The target was a cyclomaltodextrinase from Actinomycetes, an enzyme of a family that hydrolyses cyclodextrins.

Target sequence: MAWIDHAIFWHVYPLGFAGVDIRGEQEKGDGLTRLRSSLDYLIALGCNGLLLGPIFASQTHGYDTIDHLRIDPRLGTEEDFDALVADCQEKGIALVLDGVFSHVAEGFVRPELIGEGVFEGHGDLKRLRHEDPACQAYVAEVMRYWLDRGASGWRLDAAYSVSNEFWAKVLPPVREAHPDAWILGEVIHGDYPAIVEESGMDSVTQYELWKACWSALHDANFFELEWSVRRHMEFLEHFIPNTFVGNHDVTRIASKVGQDKAVLAAVLLLTMPGIPSIYYGDELGMEGVKEERMGGDDAVRPSWTEPGESSVLGVWKSLIALRRQHSWLVNATVETLELENERYCYRVQQRGGQDFLEVELSLFDAPTAIIRNAQQEVIWQR

Starting minibinder sequence: MSLYPDLPPVEDPEELAAWIKKNFGLPDDTEISPEQLKAFYDVLNGDEPYDPTKEDEFSVSKLKR

Predicted structure:
């Protein structure tokens, strides 16, 4: 089994986590050192992966890259990155970086690699010259450089906005150097299996399941969720998707569906097949609403203060522990046992084995969830 | 391509609408416009990809509105 088959990621947006004023004058900071101080919390939560948002020099929010080969001074130095890697290796934490290769800021240090056009109408986000072999070689060089320094994989930002042919040229030399690296593409919609096959990525962000999860809970209709689970089962015949109930680009799950229903989203996330990621603060029941304006993401990218114990944190810890005790969940098959508007019962079955879990989600009266093992014993409920 | 081998053809809108309501847990009196019916069919039949960020393309929750 590959290391990724056991991964449970804590997903962090570093500039927010560190409390950086992303639109103010840039000052040297200690964001990577603050991340290091939270690695024991990551382990105590039950995760073994750190999925990072951007850490490279950028104009403001990190997705407007100036230099892919320079650590953002607001987060620290290259030596601080090496220290983070060393701590992650010591603690058994896989480190996945965020690569913004669709577009760059105007002040990008390699202006000869800037192509024509802008990203999604944003005049400050200049598209790279993806058809140029020099651009392709540059991106492969960046990816290898940080993997050589100890990263375990890459999240490819806006992968959907760059052709599969570009990735098919960039990724082979990266894989030759790093055959065990995990390459996750940010993909919103489309033919996920075809994208994975044609690009050479390992996985994509499963936004279909994310949407169906919050929508089913919000509107009390599990049929859409069950439909998305059937599609998810079809995707699993080709690759293992990255699953989540929130990230740095969306309204927090607790704001979407309320605190009680967010627990059911956590049950779904941690019992479904896939590579789960948990967006920092969702395990604490944090609320935040994304708005469609400049600065509209700020509410879902807050500064971090390490928490004390809470009932919400206890729920997440217990579900993560349950998932770690059932490592076959990563590629389990899912069978619908009961389906109503306000009740969804499913079995997650070990492939090639006899083990399974049966999960009941109910919205009658109050949101509840029950997980039973193969002996029909209740091993988790709330 | 299609997860539903018994999906009625789009050329039979009454049967397709009834099928959708039954298979997605919607009340019998739910109104589905011709545009919604076509959009649902295209996604269900595998002719168009589902876009989870666009609530007006395919969303069971929106049919109750």
């Amino acid at each position: 089994m590959a290391w990724i088959d056991h991964a449970i990621f804590w997903h962090v947006y570093p500039l927010g986590f560190a409390g950086v004023d992303i639109r103010g004058e840039q000052e040297k900071g200690d964001g990577l050192t603050r991340l290091r101080s939270s690695l024991d919390y990551l382990i105590a939560l039950g995760c073994n992966g750190l999925l990072l948002g951007p850490i490279f020099a950028s104009q403001t929010h990190g997705y407007d890259t100036i230099d892919h080969l320079r650590i953002d001074p607001r987060l620290g130095t290259e030596e601080d990155f090496d220290a983070l890697v060393a701590d992650c290796q010591e603690k058994g934490i896989a480190l996945v970086l965020d690569g913004v290769f669709s577009h760059v800021a105007e002040g990008f240090v390699r202006p000869e690699l800037i192509g024509e056009g802008v990203f999604e109408g944003h005049g400050d986000l200049k598209r790279l010259r993806h058809e140029d072999p020099a651009c392709q070689a540059y991106v492969a060089e960046v990816m290898r450089y940080w993997l050589d320094r100890g990263a375990s994989g890459w999240r490819l930002d806006a992968a959907y906005s760059v052709s599969n042919e570009f990735w098919a040229k960039v990724l082979p030399p990266v894989r030759e150097a790093h055959p065990d690296a995990w390459i996750l593409g940010e993909v919103i919609h489309g033919d996920y299996p075809a994208i994975v096959e044609e690009s050479g990525m390992d996985s994509v962000t499963q936004y279909e399941l994310w949407k169906a999860c919050w929508s089913a809970l919000h509107d009390a209709n599990f049929f859409e969720l069950e439909w998305s689970v059937r599609r998810h089962m079809e995707f699993l015949e080709h690759f293992i998707p990255n699953t989540f109930v929130g990230n740095h680009d969306v309204t927090r799950i607790a704001s979407k569906v309320g605190q009680d229903k967010a627990v059911l989203a956590a049950v779904l996330l941690l019992t479904m097949p896939g590579i789960p990621s948990i967006y920092y603060g969702d395990e604490l029941g944090m609320e935040g609403v994304k708005e469609e304006r400049m600065g509209g993401d700020d509410a879902v990218r807050p500064s971090w203060t390490e928490p004390g114990e809470s009932s919400v944190l206890g729920v997440w810890k217990s579900l993560i522990a349950l998932r770690r005790q059932h490592s076959w969940l990563v590629n389990a098959t899912v069978e619908t046992l009961e389906l109503e508007n306000e009740r969804y019962c499913y079995r997650v079955q070990q492939r090639g084995g006899q083990d399974f879990l049966e999960v009941e989600l109910s919205l009658f009266d109050a949101p509840t969830a029950i997980i039973r093992n193969a002996q029909q014993e209740v091993i988790w409920q709330r | 391509m299609s997860l539903y081998p018994d999906l009625p053809p789009v050329e039979d809108p009454e049967e397709l609408a009834a099928w959708i309501k039954k298979n997605f847990g919607l009340p019998d009196d739910t109104e589905i416009s011709p545009e919604q019916l076509k959009a649902f069919y295209d996604v269900l039949n595998g002719d168009e990809p589902y876009d989870p960020t666009k609530e007006d393309e395919f969303s069971v929750s929106k049919l109750k509105r």

The site lay mainly on a helical stretch of the target, from Y207 to E234, and included nearby loop residues such as I188, H189, N221 and N341. The binder had 65 residues, so every higher number below belongs to the target. All structures and binding outcomes here came from prediction, and none was measured. Each design was built on and compared with the baseline, the best design up to that point.

## Design 1

Once L3E, P27D, Y41H and P49D were made, the predicted interaction was greatly strengthened. The binder's loop residue L3 had rested against target R230, R231 and E234, whereas E3 held no steady contact. D49 lay against G190 as the proline had, and positions 27 and 41 stayed off the interface.

Elsewhere, binder E55 gained a salt bridge to target K211. That charge pairing may have helped, but the mutated residues' own contacts did not explain the gain. All four mutations entered the baseline.

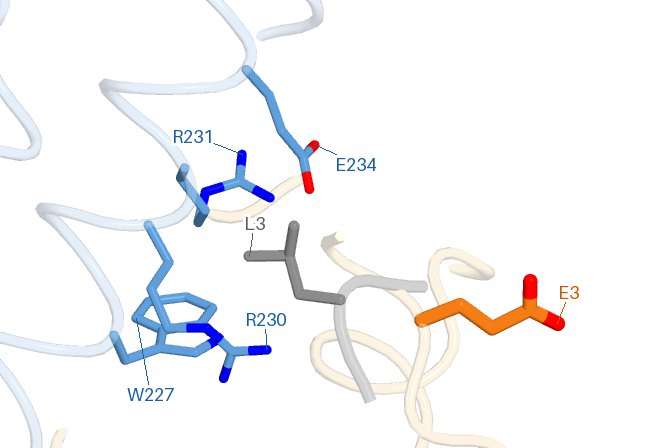
L3E near target W227, R230, R231 and E234, with the old side chain gray, the new one orange and target residues blue. Throughout, dashed lines are the polar contacts of just the one model drawn; only those that persist from model to model count as bonds in the text.

## Design 2

For Y4D, G25N and Y50T, the binding prediction fell far below the baseline, with no reliable pose. Both loop tyrosines had lain against target W227 and supplied hydrogen bonds, Y4 to W227 and R230, and Y50 to E224. Short polar side chains probably could not replace those broad rings, although the change at G25 may also have mattered. The baseline stayed.

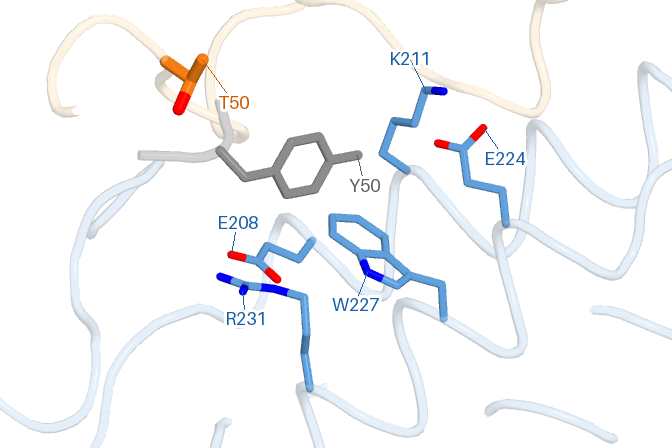
Y50T laid onto the earlier pose, near target E208, E224 and W227.

## Design 3

The G25F, D51H and E55D variant was judged a severely impaired binder, with no confidently predicted placement. Binder G25 had hydrogen-bonded through its backbone to target N341, D51 had touched H189, and E55 had paired with K211. Phenylalanine might have crowded the glycine's loop, and aspartate, one carbon shorter than glutamate, might have fallen short of the lysine. None was kept.

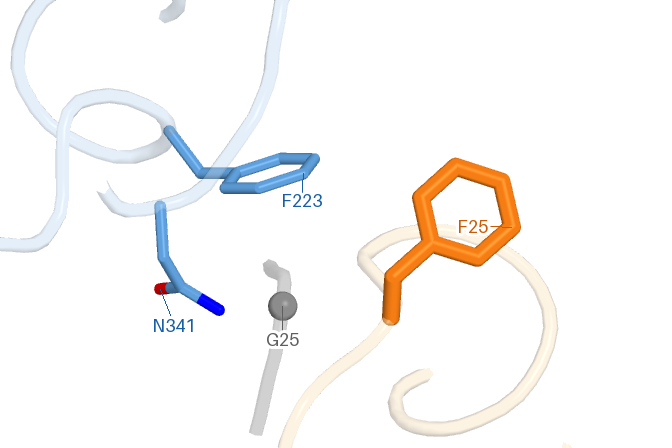
G25F laid onto the earlier pose, beside target F223 and N341.

## Design 4

Variant A39I, V60I and S61N behaved as an improved binder in the prediction. In the binder's third helix, S61 had hydrogen-bonded to target S215 and E224. N61 kept the S215 bond and reached both the side chain and backbone of N221. An amide can donate and accept hydrogen bonds, which plausibly suited this polar pocket.

I60 retained a backbone bond to E224 but lost the valine's packing, and I39 made no steady contact. Binder D49 gained a hydrogen bond to H189, while E55 left K211 for W214 and K256. The three mutations were carried forward together.

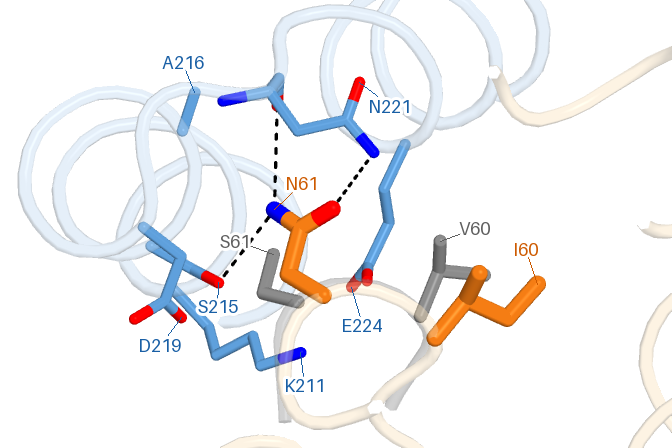
S61N and V60I among target S215, D219, N221 and E224.

## Design 5

With V43Y, Y50S and E55D in place, predicted binding was badly undermined and the pose became uncertain. V43, in the binder's second helix, and Y50 had both contacted target W227. Enlarging one and shrinking the other probably spoiled the fit around the tryptophan, while D55 may have lacked the reach to K256. The baseline was unchanged.

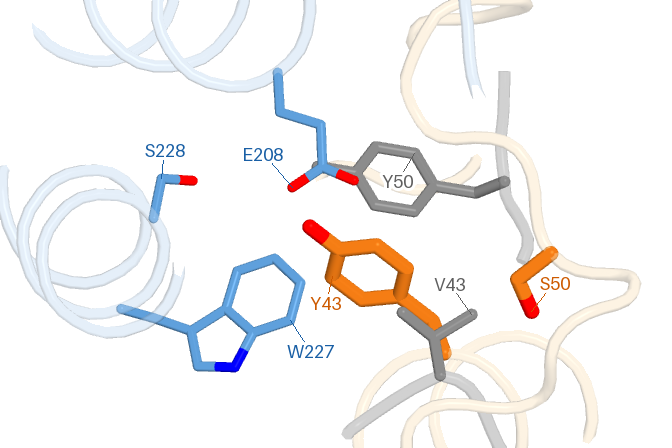
V43Y and Y50S laid onto the earlier pose, near target E208, W227 and S228.

## Design 6

The binding call for P52Q and E55D was a large predicted loss. Binder P52 had nestled among target I188, H189, Y207, E208 and K211. Glutamine added hydrogen bonds to Y192 and the I188 backbone but gave up H189 and K211. D55 still touched W214 but lost the K256 salt bridge, and binder V43 slipped off W227.

New hydrogen bonds thus did not guarantee a better design, perhaps because the rigid proline had also shaped the loop. Both mutations were dropped.

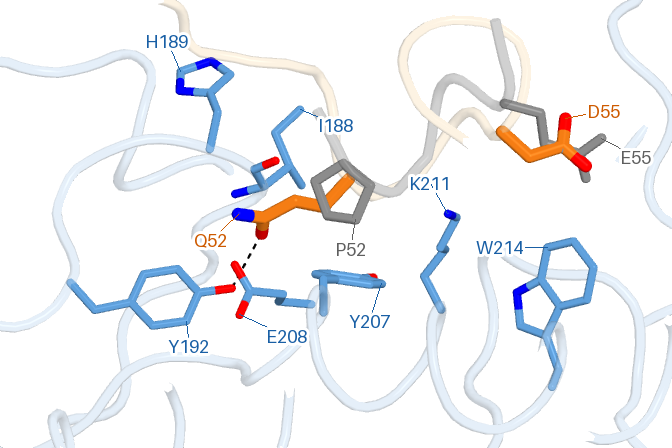
P52Q and E55D with target I188, H189, Y192, Y207, K211 and W214.

## Design 7

The predicted verdict on F24M and E55K was a much poorer binder, lacking a dependable pose. F24, in the binder's first helix, had packed against target F223, E224 and W227, where a flexible methionine may have fitted less well than a flat ring. E55K put a positive charge where a salt bridge to K256 had been, inviting repulsion. Neither was retained.

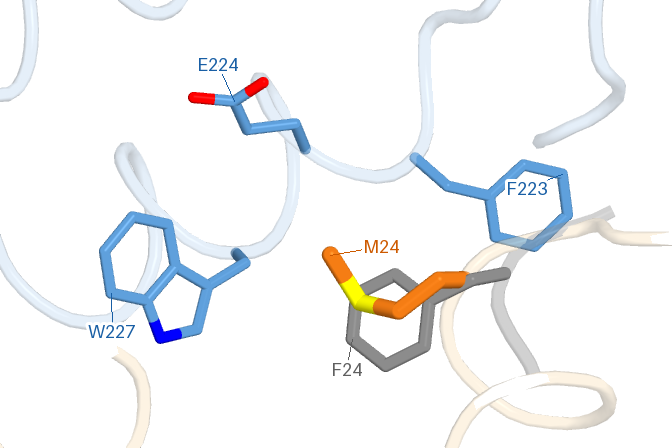
F24M beside target F223, E224 and W227.

## Design 8

Variant E3L, L26M, L44M and P52T was modelled as a heavily compromised binder, and it adopted a different pose. L3 now occupied the target patch of I188, Y207, E208 and K211, formerly held by binder P52, while T52 only grazed D219. M44 still touched W227, and M26 had no steady partner. Losing the proline may have permitted the rearrangement, though no single cause was isolated. The baseline stood.

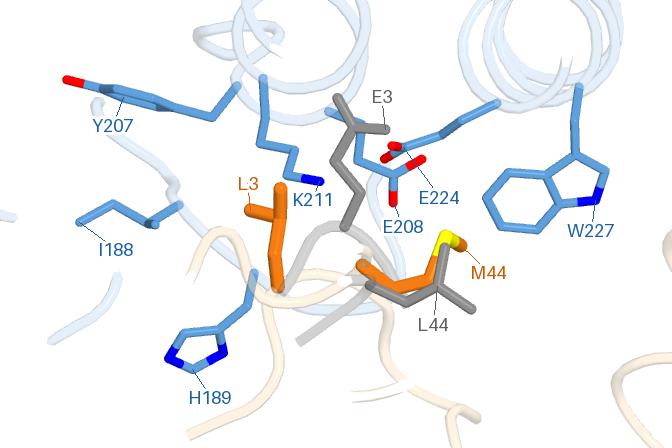
E3L and L44M with the old binder laid onto the new pose, near target I188, Y207, K211 and W227.

## Design 9

Once D51N and F58Y were introduced, the computed interaction weakened sharply and no trustworthy pose remained. Both changes were chemically modest. One removed the binder's charge beside target H189, and the other added a hydroxyl to a ring lying against W227. A buried hydroxyl without a partner is costly, but either mutation could have been responsible, and both were discarded.

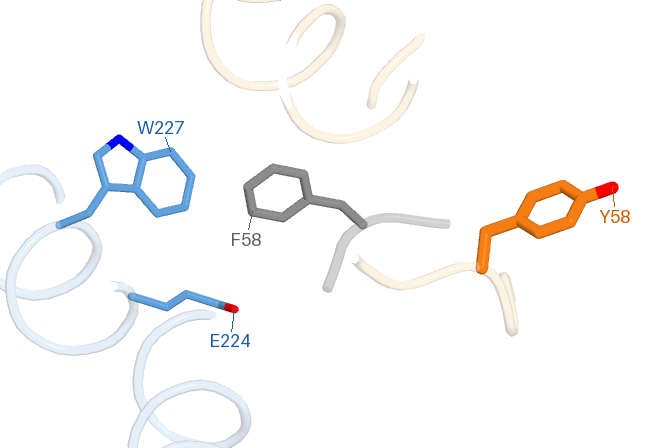
F58Y laid onto the earlier pose, beside target E224 and W227.

## Design 10

For Y4H, L44Y and S59D, predicted binding dropped far below the baseline, without a settled pose. Binder Y4 and L44 had both contacted target W227, so its surroundings changed in size and polarity. S59 had hydrogen-bonded to K211. Aspartate could in principle pair with that lysine, but the nearby D219 and E224 may have repelled it. None advanced.

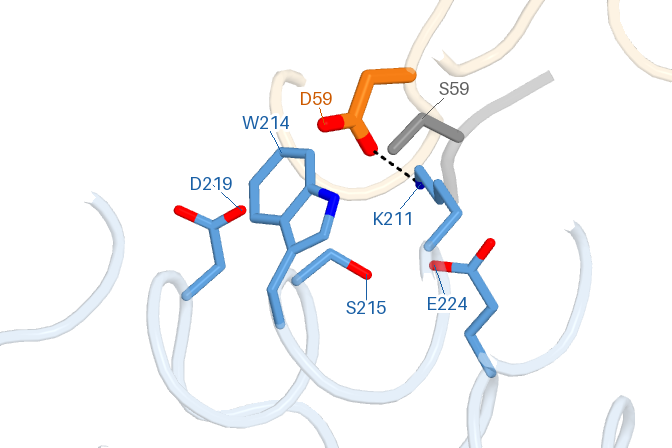
S59D among target K211, D219 and E224.

## Design 11

The V43K and I60V variant was assessed as far weaker, and the prediction could not place it confidently. I60V merely restored the starting residue, making V43K the likelier cause. Like the tyrosine tried earlier, lysine was probably too large for the space beside target W227, and it also brought a charge to a nonpolar contact. The baseline held.

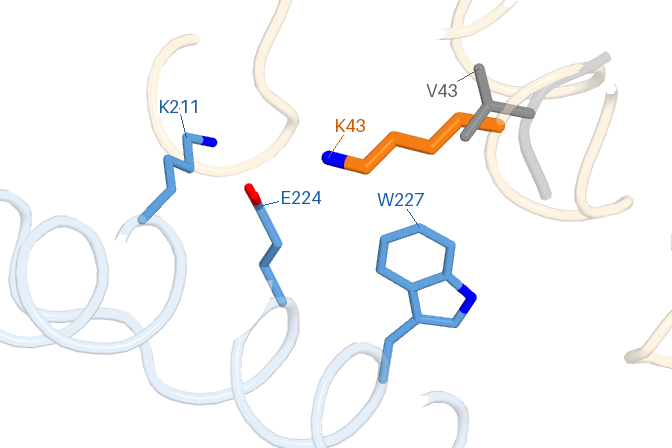
V43K laid onto the earlier pose, near target K211, E224 and W227.

## Design 12

Variant N23R and I60V emerged as a better predicted binder. N23, in the binder's first helix, had only brushed target F223. The long, positive arginine formed a salt bridge with E226, despite lying near the like-charged R230. V60 regained packing against E224, and binder K64 engaged A220 and N221, although E55 lost its bridge to K256.

The new charge pair was a plausible source of the gain, but the valine may have shared in it. Its presence here also strengthened the case against V43K. Both mutations joined the baseline.

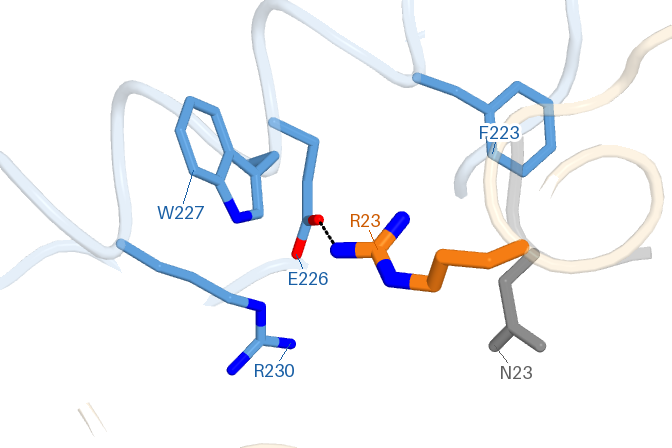
N23R beside target F223, E226, W227 and R230.

## Design 13

After M1E, Y4V and D51T, the predicted interaction was largely undermined, leaving no convincing pose. Binder M1 had only skimmed target R231 and E234, whereas Y4 had packed against W227 and D51 against H189. Removing the ring at position 4 or the charge at 51 therefore seemed the more likely problem. All three were set aside.

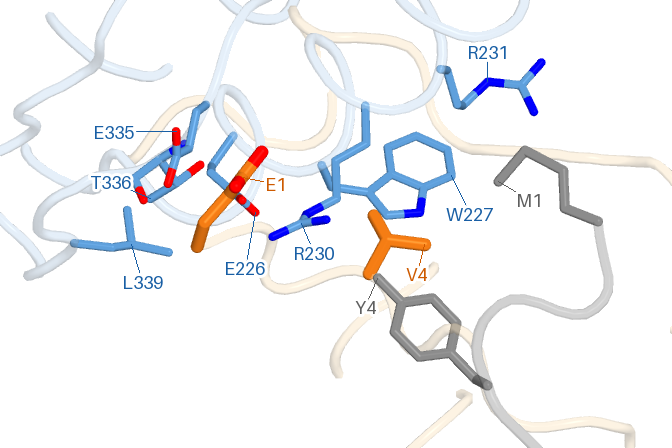
M1E and Y4V laid onto the earlier pose, near target W227, R230 and R231.

## Design 14

The call for R23N, Y50T, V60F and N61S was much weaker predicted binding. N23 gave up the salt bridge to target E226, and T50 left E208 and W227, barely reaching H189. S61 hydrogen-bonded to S215, D219 and E224 but no longer to N221. F60 added a contact with W227, which apparently could not offset these losses. The baseline remained.

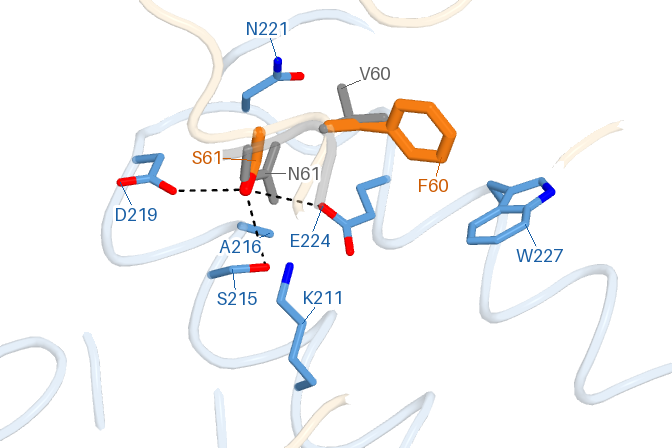
N61S and V60F among target S215, D219, N221, E224 and W227.

## Design 15

The verdict on D49P, Y50V, V60I and N61S was a greatly impaired predicted binder with an unresolved pose. P49 could not supply the aspartate's hydrogen bond to target H189. However, P49, I60 and S61 had each appeared in earlier baselines, so suspicion fell mainly on Y50V, which removed the ring contacting E208 and W227. These mutations were not kept.

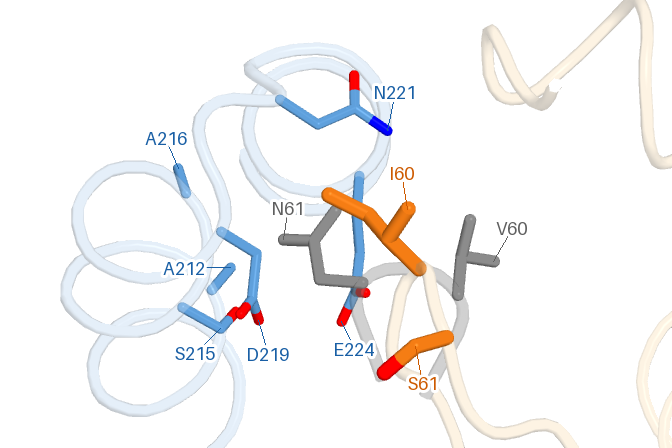
N61S and V60I laid onto the earlier pose, near target S215, D219, N221 and E224.

## What the target wanted

Design 12 was the best overall, with a confidently modelled interface and far better predicted binding than the start. It carried L3E, N23R, P27D, A39I, Y41H, P49D and S61N.

Final sequence: MSEYPDLPPVEDPEELAAWIKKRFGLDDDTEISPEQLKIFHDVLNGDEDYDPTKEDEFSVNKLKR

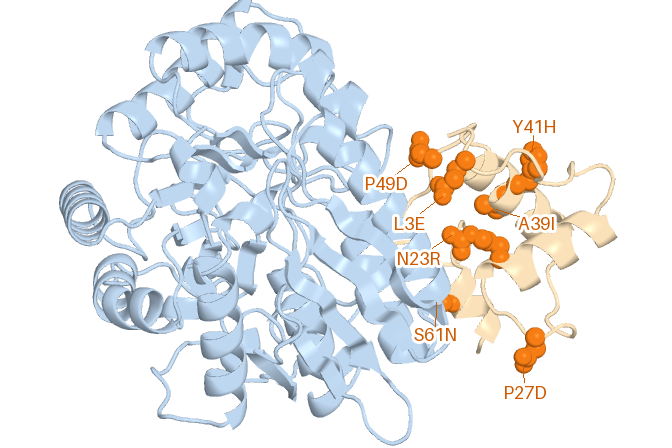
The whole final complex, with the target pale blue, the binder pale orange and side chains that differ from the start as orange spheres.

The predictions favored surrounding target W227 with aromatic rings at binder positions 4, 24, 50 and 58 and aliphatic side chains at 43 and 44. They also favored proline at 52 against the I188 and Y207 patch, and glycine at 25 beside N341. Around this core, the preferred binder residues were polar: R23 reaching target E226, D49 and D51 beside H189, E55 against W214, S59 bonding to K211, and N61 bridging S215 and N221.

Because mutations came in groups, these preferences remained inferences. The predictions argued against shrinking the rings at 4 and 50, putting bulk or charge at 43, replacing P52, and shortening or reversing the charge of E55. The designs they favored left the W227 cluster intact and added polar contacts around its edge.